Client: The target is an IrrE N-terminal-like domain-containing protein from Haladaptatus.

Target sequence: MSQVPNPTGTEITASGVEHLSWIQRAKETGQDRARNIRDKHGTNDPFQIALEGDIEINRDTWDGFDSVQLLGTYSDDVITLYEAQIDRVADTADIDRIVLREAVCSHELAHYLLEQNPPEWRDQYSPIERVLRWLPLRRTSRPSRRSLEECAAHSFATTLVPESVVSFAQQSQ

Starting binder: EEEFEEEIFKMVPGDDEQLIYNGNMILFIEYTDDMEDILDDLPDDIAEIVKIAYEAYKKRKKKK

The two are predicted to dock like this:
Amino acid sequence: MSQVPNPTGTEITASGVEHLSWIQRAKETGQDRARNIRDKHGTNDPFQIALEGDIEINRDTWDGFDSVQLLGTYSDDVITLYEAQIDRVADTADIDRIVLREAVCSHELAHYLLEQNPPEWRDQYSPIERVLRWLPLRRTSRPSRRSLEECAAHSFATTLVPESVVSFAQQSQ
Amino acid sequence: EEEFEEEIFKMVPGDDEQLIYNGNMILFIEYTDDMEDILDDLPDDIAEIVKIAYEAYKKRKKKK
């Protein structure tokens, strides 16, 4: 597999600031993957992209639970969208249901694509760097690998469907 | 303490609501007084996620 270099001046440093590099790499991965998949398929519609890629989307009409709405899942190469629950949340939050559905699908599509072609930084992330977070003098918010993957997925979705008015509050406990 | 927040949904949950991204799931929770009963009815994988979030929610309500 040949490497295609991009000789921009901004990529000369092999080992820049490490924690900024991890966050930036995850965001750039999401952005780049969204642009590439959009360009490959000629559309930013995540449903059309999934169809052309033979990615199974299951649209489930189950209306869920009284207090818990499950908007979407990705498991075993299947994206599942819970349409009735998406509609209910869209009504509750006063969000266009088409926009919410696209954002949910795009986020799950990102997980599929990242699992099919894992980014190089997933293997480079080291447990030793997590130990350094515990030192009192170096209070770094080094993200977990899972948080980096979610960051990439969020960046993918906001790049692919940029006209979505979406917000996400993610808290690590 | 720093959080990796990117806004995918422009949703402002109320004090007793929460949007969760956990792995391959996107959940919206409305916390109620009968959450323990609700947890018993949830599939195991969803219940696990909601239980963790609910414990954190109870801690936040106590501080308030």

All structures and effects on binding here are a model's predictions, not measurements.

Do N24→Y and F28→S impair binding to the target?

Consultant: Yes, predicted binding is severely impaired, and no reliable pose emerges. In the starting binder, N24 hydrogen-bonds to the backbone of target Y74, while F28, on the fourth strand, rests against target Q69 and V89. Serine would give up that hydrophobic cover and tyrosine may crowd the loop, but their effects cannot be separated.

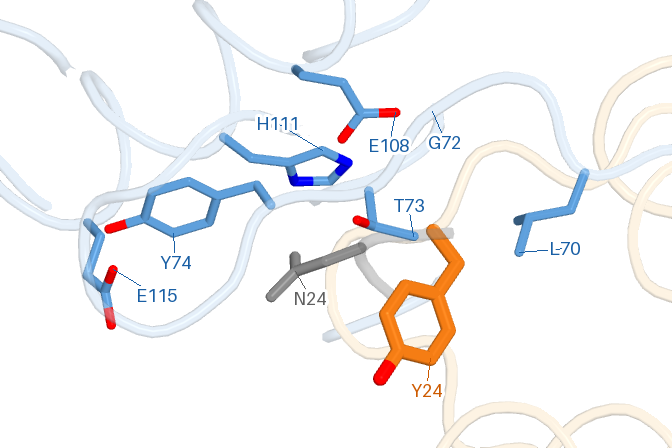
N24→Y near target Y74, H111 and E115, with the old side chain gray, the new one orange and target residues blue. Throughout, dashed lines are the polar contacts of just the one model drawn; the description keeps to bonds found in a majority of the models.

Client: After F9→L and L42→W, does the binder attach better?

Consultant: No, it is predicted to attach less well, without a dependable pose. Binder loop residue L42 lies against target F65 and V68, where tryptophan may be too large. F9, on the second strand, has no consistent contact here, so the contacts cannot explain any part it plays.

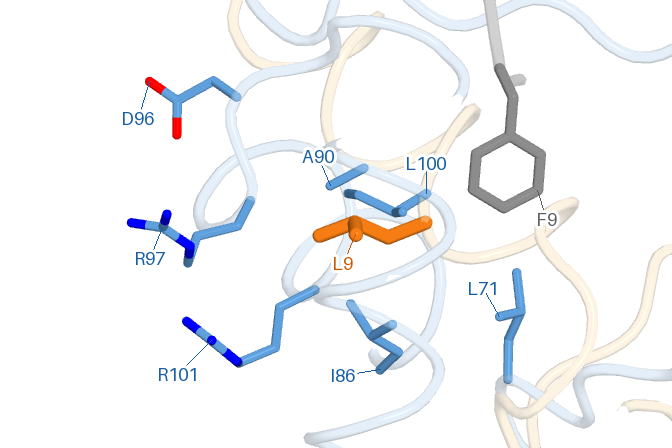
F9→L laid onto the earlier pose, near target L71, I86 and L100.

Client: Does the candidate with I29→V, E30→K and D41→R bind more tightly than the starting design?

Consultant: Yes, tighter binding is predicted, in a shifted pose. Binder V29 settles against target V68 and R41, in the first helix, against target F65, where the old residues only grazed. K30 keeps the backbone pairing with target S67 but loses E30's other contacts there. Replacing two acids with bases might also suit the nearby target D66, though no salt bridge appears. This becomes the template, the design on which further mutations are made.

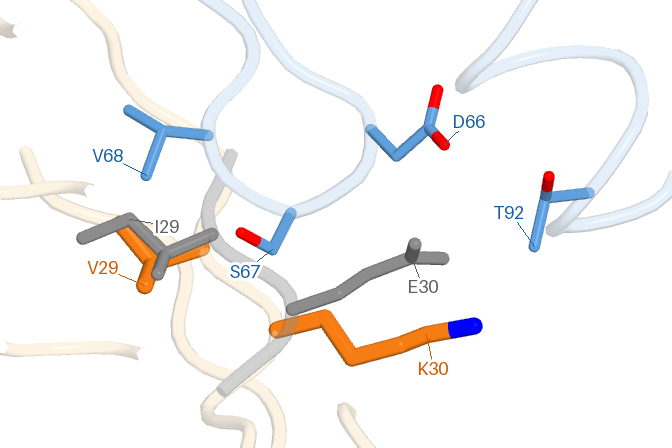
E30→K and I29→V beside target D66, S67 and V68.

Client: Is the F9→S, I26→M candidate worse at binding than the template?

Consultant: Yes, far worse in the prediction, with no trustworthy pose. Binder I26 pairs its backbone with target L71 and G72 and fits its side chain among L71, V104 and H107. Flexible methionine may fill that space less well than branched isoleucine, while serine removes the binder ring that now touches target A103.

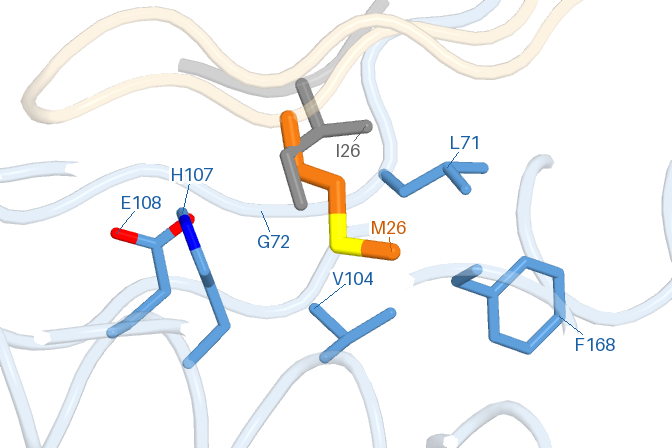
I26→M among target L71, V104 and H107.

Client: Do P13→L and F28→W impair binding?

Consultant: No, they greatly improve predicted binding, and the pose shifts again. Binder F28 had backbone pairing with target Q69 and packing against V89. W28 keeps both and spreads its larger ring over target S67, Q69, L71 and T92. Binder L13 reaches target I95, whereas proline had no lasting contact, and removing proline may also help the second strand. Either could contribute, and both enter the template.

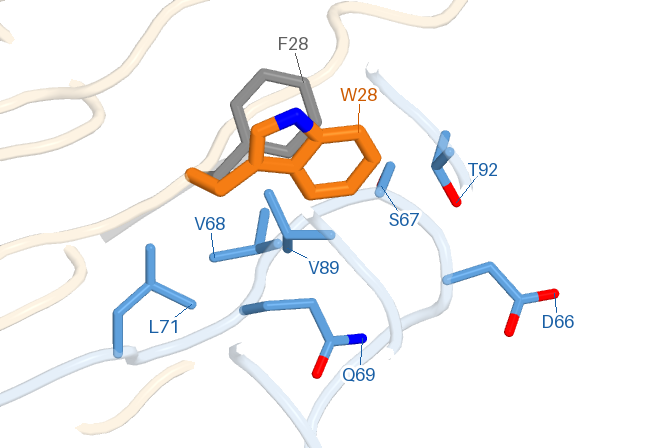
F28→W among target S67, Q69, L71, V89 and T92.

Client: With E7→D and N24→G, does the binder attach better than before?

Consultant: Yes, it is expected to attach better. In a binder loop, E7 only brushed target S147; the shorter D7 hydrogen-bonds to both S144 and S147, apparently placing its carboxylate well at the start of a target helix. Binder G24 gives up asparagine's side-chain contacts with target Y74 and H111 but retains the backbone bonds to Y74 and E150. Glycine may ease this turn. The template takes both mutations.

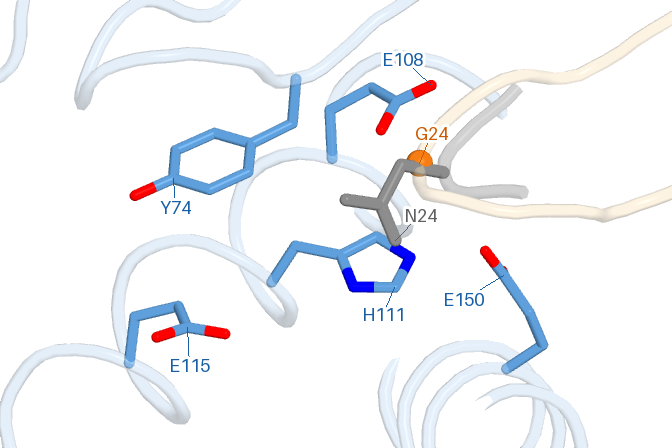
N24→G near target Y74, H111 and E150.

Client: Does the M11→E, I26→T, L27→I candidate bind more tightly than the template?

Consultant: No, modelled binding is weaker and the pose moves. Binder E11 loses methionine's packing against target H154, and I27 only skims target L70, which leucine lay against. T26 gains a hydrogen bond to target E108 but stops packing against H107 and E108. The new polar contact seems not to repay the combined losses.

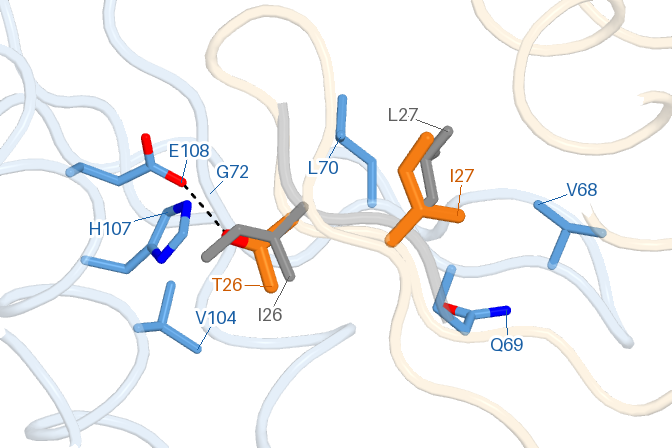
I26→T and L27→I near target L70, V104, H107 and E108.

Client: Is the F9→L, L13→N candidate worse at binding?

Consultant: Yes, much worse by prediction, and its pose is uncertain. In the current template, binder F9 lies against target E150, C151 and H154, a surface that leucine may cover poorly. L13 now hardly reaches the target, so any cost of asparagine might come from its lower preference for strands.

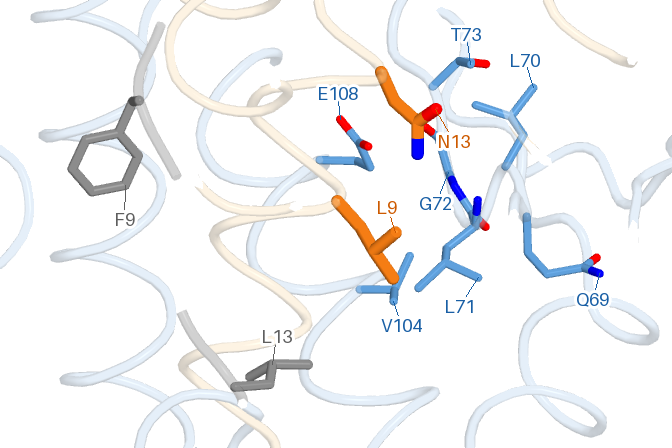
F9→L and L13→N laid onto the earlier pose, with target L70, L71, V104 and E108.

Client: Do I20→V and I38→V impair binding?

Consultant: No, predicted binding is left intact. Binder position 20, on the third strand, has no regular target contact with either residue, and helix position 38 still meets target F65. Binder V29 loses touch with target V68, but the trimming seems tolerated. With no gain, the template stays.

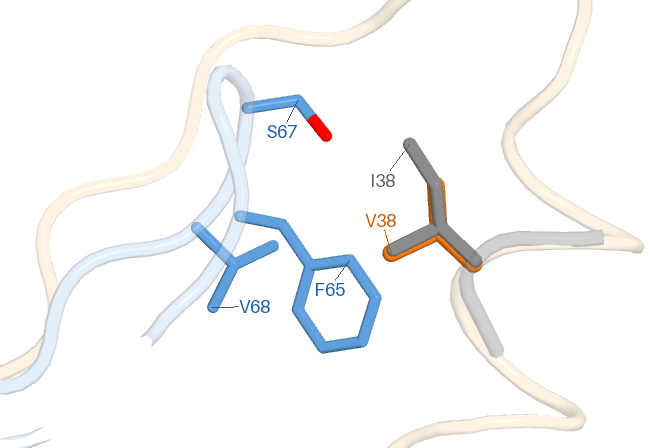
I38→V near target F65, S67 and V68.

Client: After F9→L, N22→F and I38→V, does the binder attach better?

Consultant: No, it is predicted to attach far less well, with no convincing pose. Binder F9's ring is again removed, and phenylalanine at 22 cannot make asparagine's hydrogen bond to target R146. Since I38→V appeared tolerable before, the other two are likelier causes.

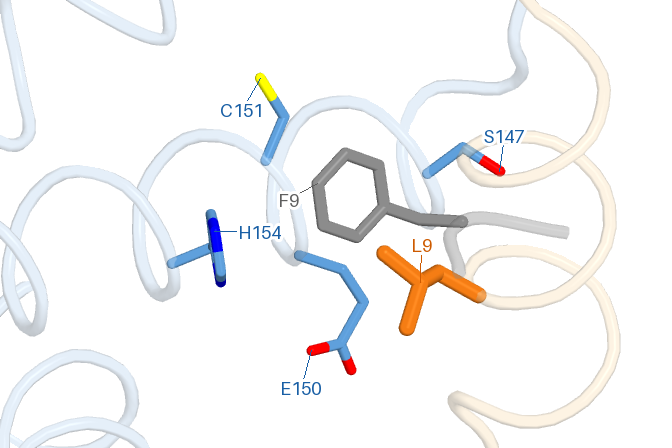
F9→L laid onto the earlier pose, beside target E150, C151 and H154.

Client: Does the Y21→H, N22→Q, I26→Y candidate bind more tightly?

Consultant: No, computed binding is weaker. Binder H21 keeps tyrosine's contacts with target H107 and E150, but the longer Q22 loses the hydrogen bond to target R146. Y26 reaches target F168 while leaving E108. Binder D7 gains a salt bridge to R146, and E2 lets go of target H154. Bulkier residues may rearrange the interface without fitting it better.

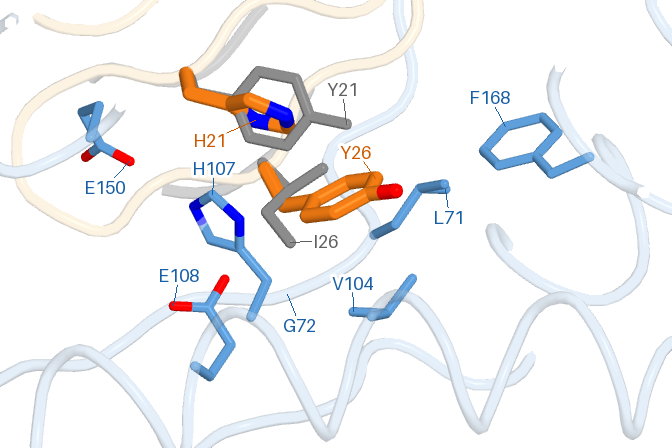
I26→Y and Y21→H near target V104, H107, E150 and F168.

Client: Is the L27→K, I46→D candidate worse than the template?

Consultant: Yes, it is predicted to be far worse, and no pose is credible. Binder L27 rests on target L70, and I46, in the second helix, on target W62. Both mutations put charge where hydrophobic surfaces meet, which probably costs packing and may destabilize the binder itself.

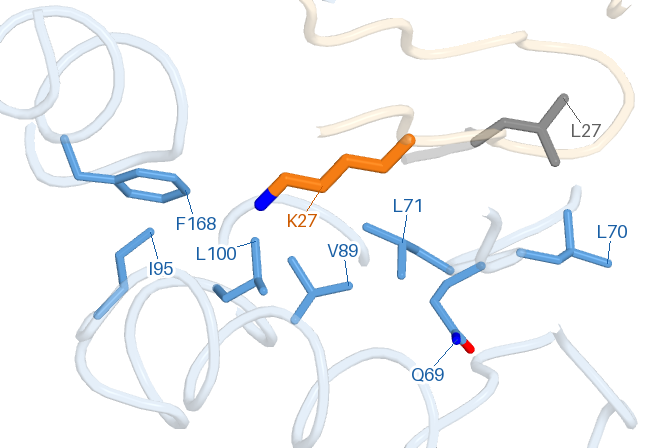
L27→K laid onto the earlier pose, near target Q69, L70 and L71.

Client: Do I26→T and R41→Q impair binding?

Consultant: Yes, predicted binding is impaired. Binder Q41 touches target F65 as arginine does. T26 keeps its backbone pairing and again hydrogen-bonds to target E108, but its packing shrinks to L71, leaving V104 and H107. That suggests this site prefers a hydrophobic side chain, although glutamine could share the cost.

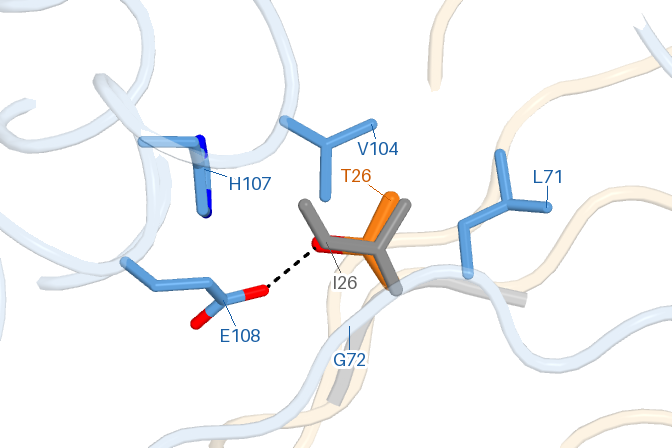
I26→T among target L71, V104, H107 and E108.

Client: With M11→H, Y21→N and K30→Q, does the binder attach better?

Consultant: No, the modelled attachment is much poorer, and the pose changes. Binder H11 loses methionine's contact with target H154, and the small N21 keeps target H107 but no longer reaches E150. Q30 preserves the pairing with target S67. Binder E2 also loses target K27 and H154, so a loosened hold around the E150–H154 helix is a plausible cause.

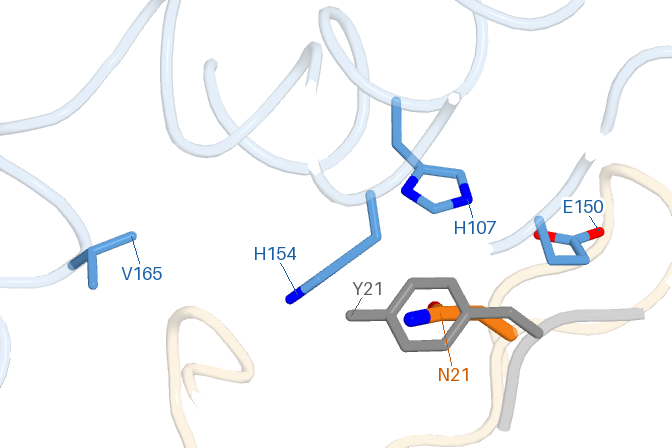
Y21→N near target H107, E150 and H154.

Client: Does the F9→P, L42→F candidate bind more tightly?

Consultant: No, far weaker binding is predicted. Binder P9 retains target E150 but loses C151 and H154, and proline lacks the backbone NH that a strand normally uses. F42 keeps target F65 and V68 but misses W62, which leucine reaches. Binder F4 also comes away from target P143, S147 and C151.

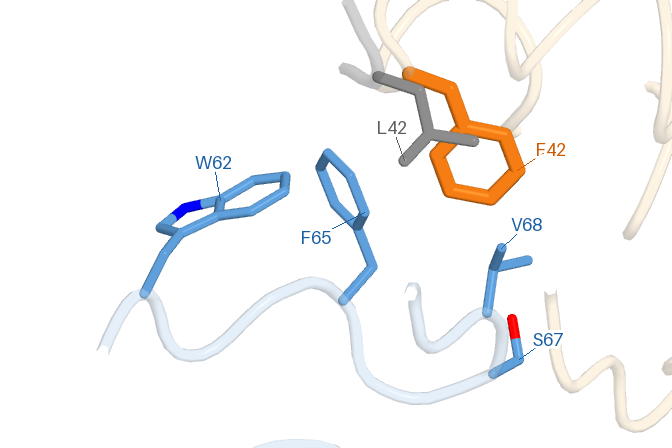
L42→F beside target W62, F65 and V68.

Client: Is the V12→P, R41→K, V50→F candidate worse at binding?

Consultant: Yes, it is predicted to be worse. Binder K41 still meets target F65, F50 loses valine's faint contact with target V68, and P12 adds a backbone bond to target S172 where valine had no steady partner. These local changes explain little. Proline may distort the second strand, since binder D7 loses some hydrogen bonding to target S144 and S147.

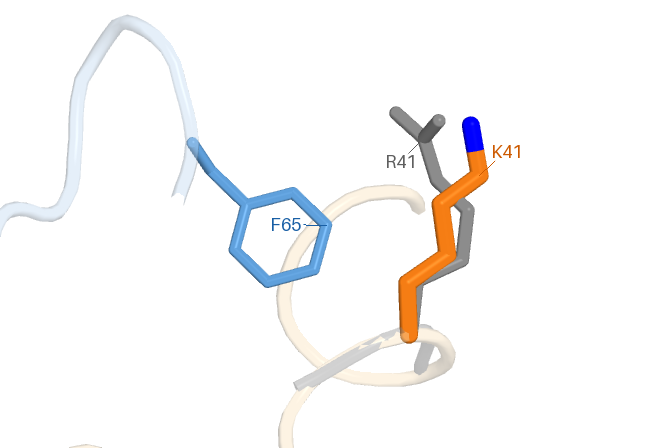
R41→K beside target F65.

Client: Do F9→V and G24→K impair binding?

Consultant: Yes, predicted binding falls sharply. Binder K24 gains a salt bridge to target E115 and packs against Y74 and H111, but loses glycine's backbone bond to E150. V9 no longer reaches target C151 or H154, and binder F4 leaves target I23 and P143. The added charge pair apparently cannot offset those losses.

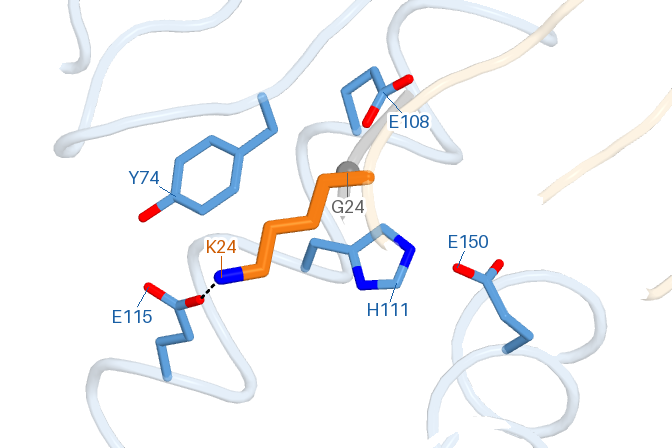
G24→K near target Y74, H111, E115 and E150.

Client: Which design comes out best overall?

Consultant: The template carrying E7→D, P13→L, N24→G, F28→W, I29→V, E30→K and D41→R. It is predicted to bind far better than the start, with a confidently modelled interface.

Final binder: EEEFEEDIFKMVLGDDEQLIYNGGMILWVKYTDDMEDILDRLPDDIAEIVKIAYEAYKKRKKKK

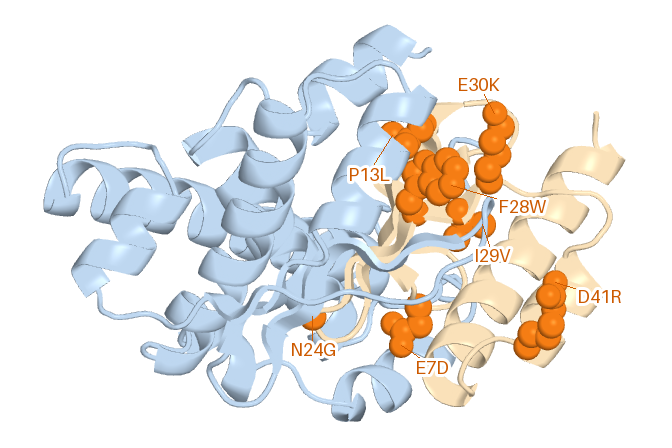
The final complex, with the target pale blue, the binder pale orange and side chains that differ from the start as orange spheres.

Client: What does this target want from a binder?

Consultant: The predictions favor a binder segment, positions 24 to 30, that pairs its backbone along target S67 to Y74. It carries isoleucine at 26 against target L71, V104 and H107, leucine at 27 against L70, and tryptophan at 28 reaching V89 and T92, with glycine at 24 in the turn.

On one side, they favor binder F4, F9, M11 and Y21 packing along target S147 to H154, supported by short polar residues: binder D7 for target S144 and S147, and binder N22 for target R146. On the other, aliphatic binder residues at 38, 42 and 46 cover the patch formed by target W62 and F65, and valine seems to suffice at 38.

They disfavor shrinking binder F9, replacing I26, enlarging L42, putting proline in the second strand, and trading hydrophobic packing for polar or charged groups. Every candidate combines mutations, so each single-position preference remains an inference.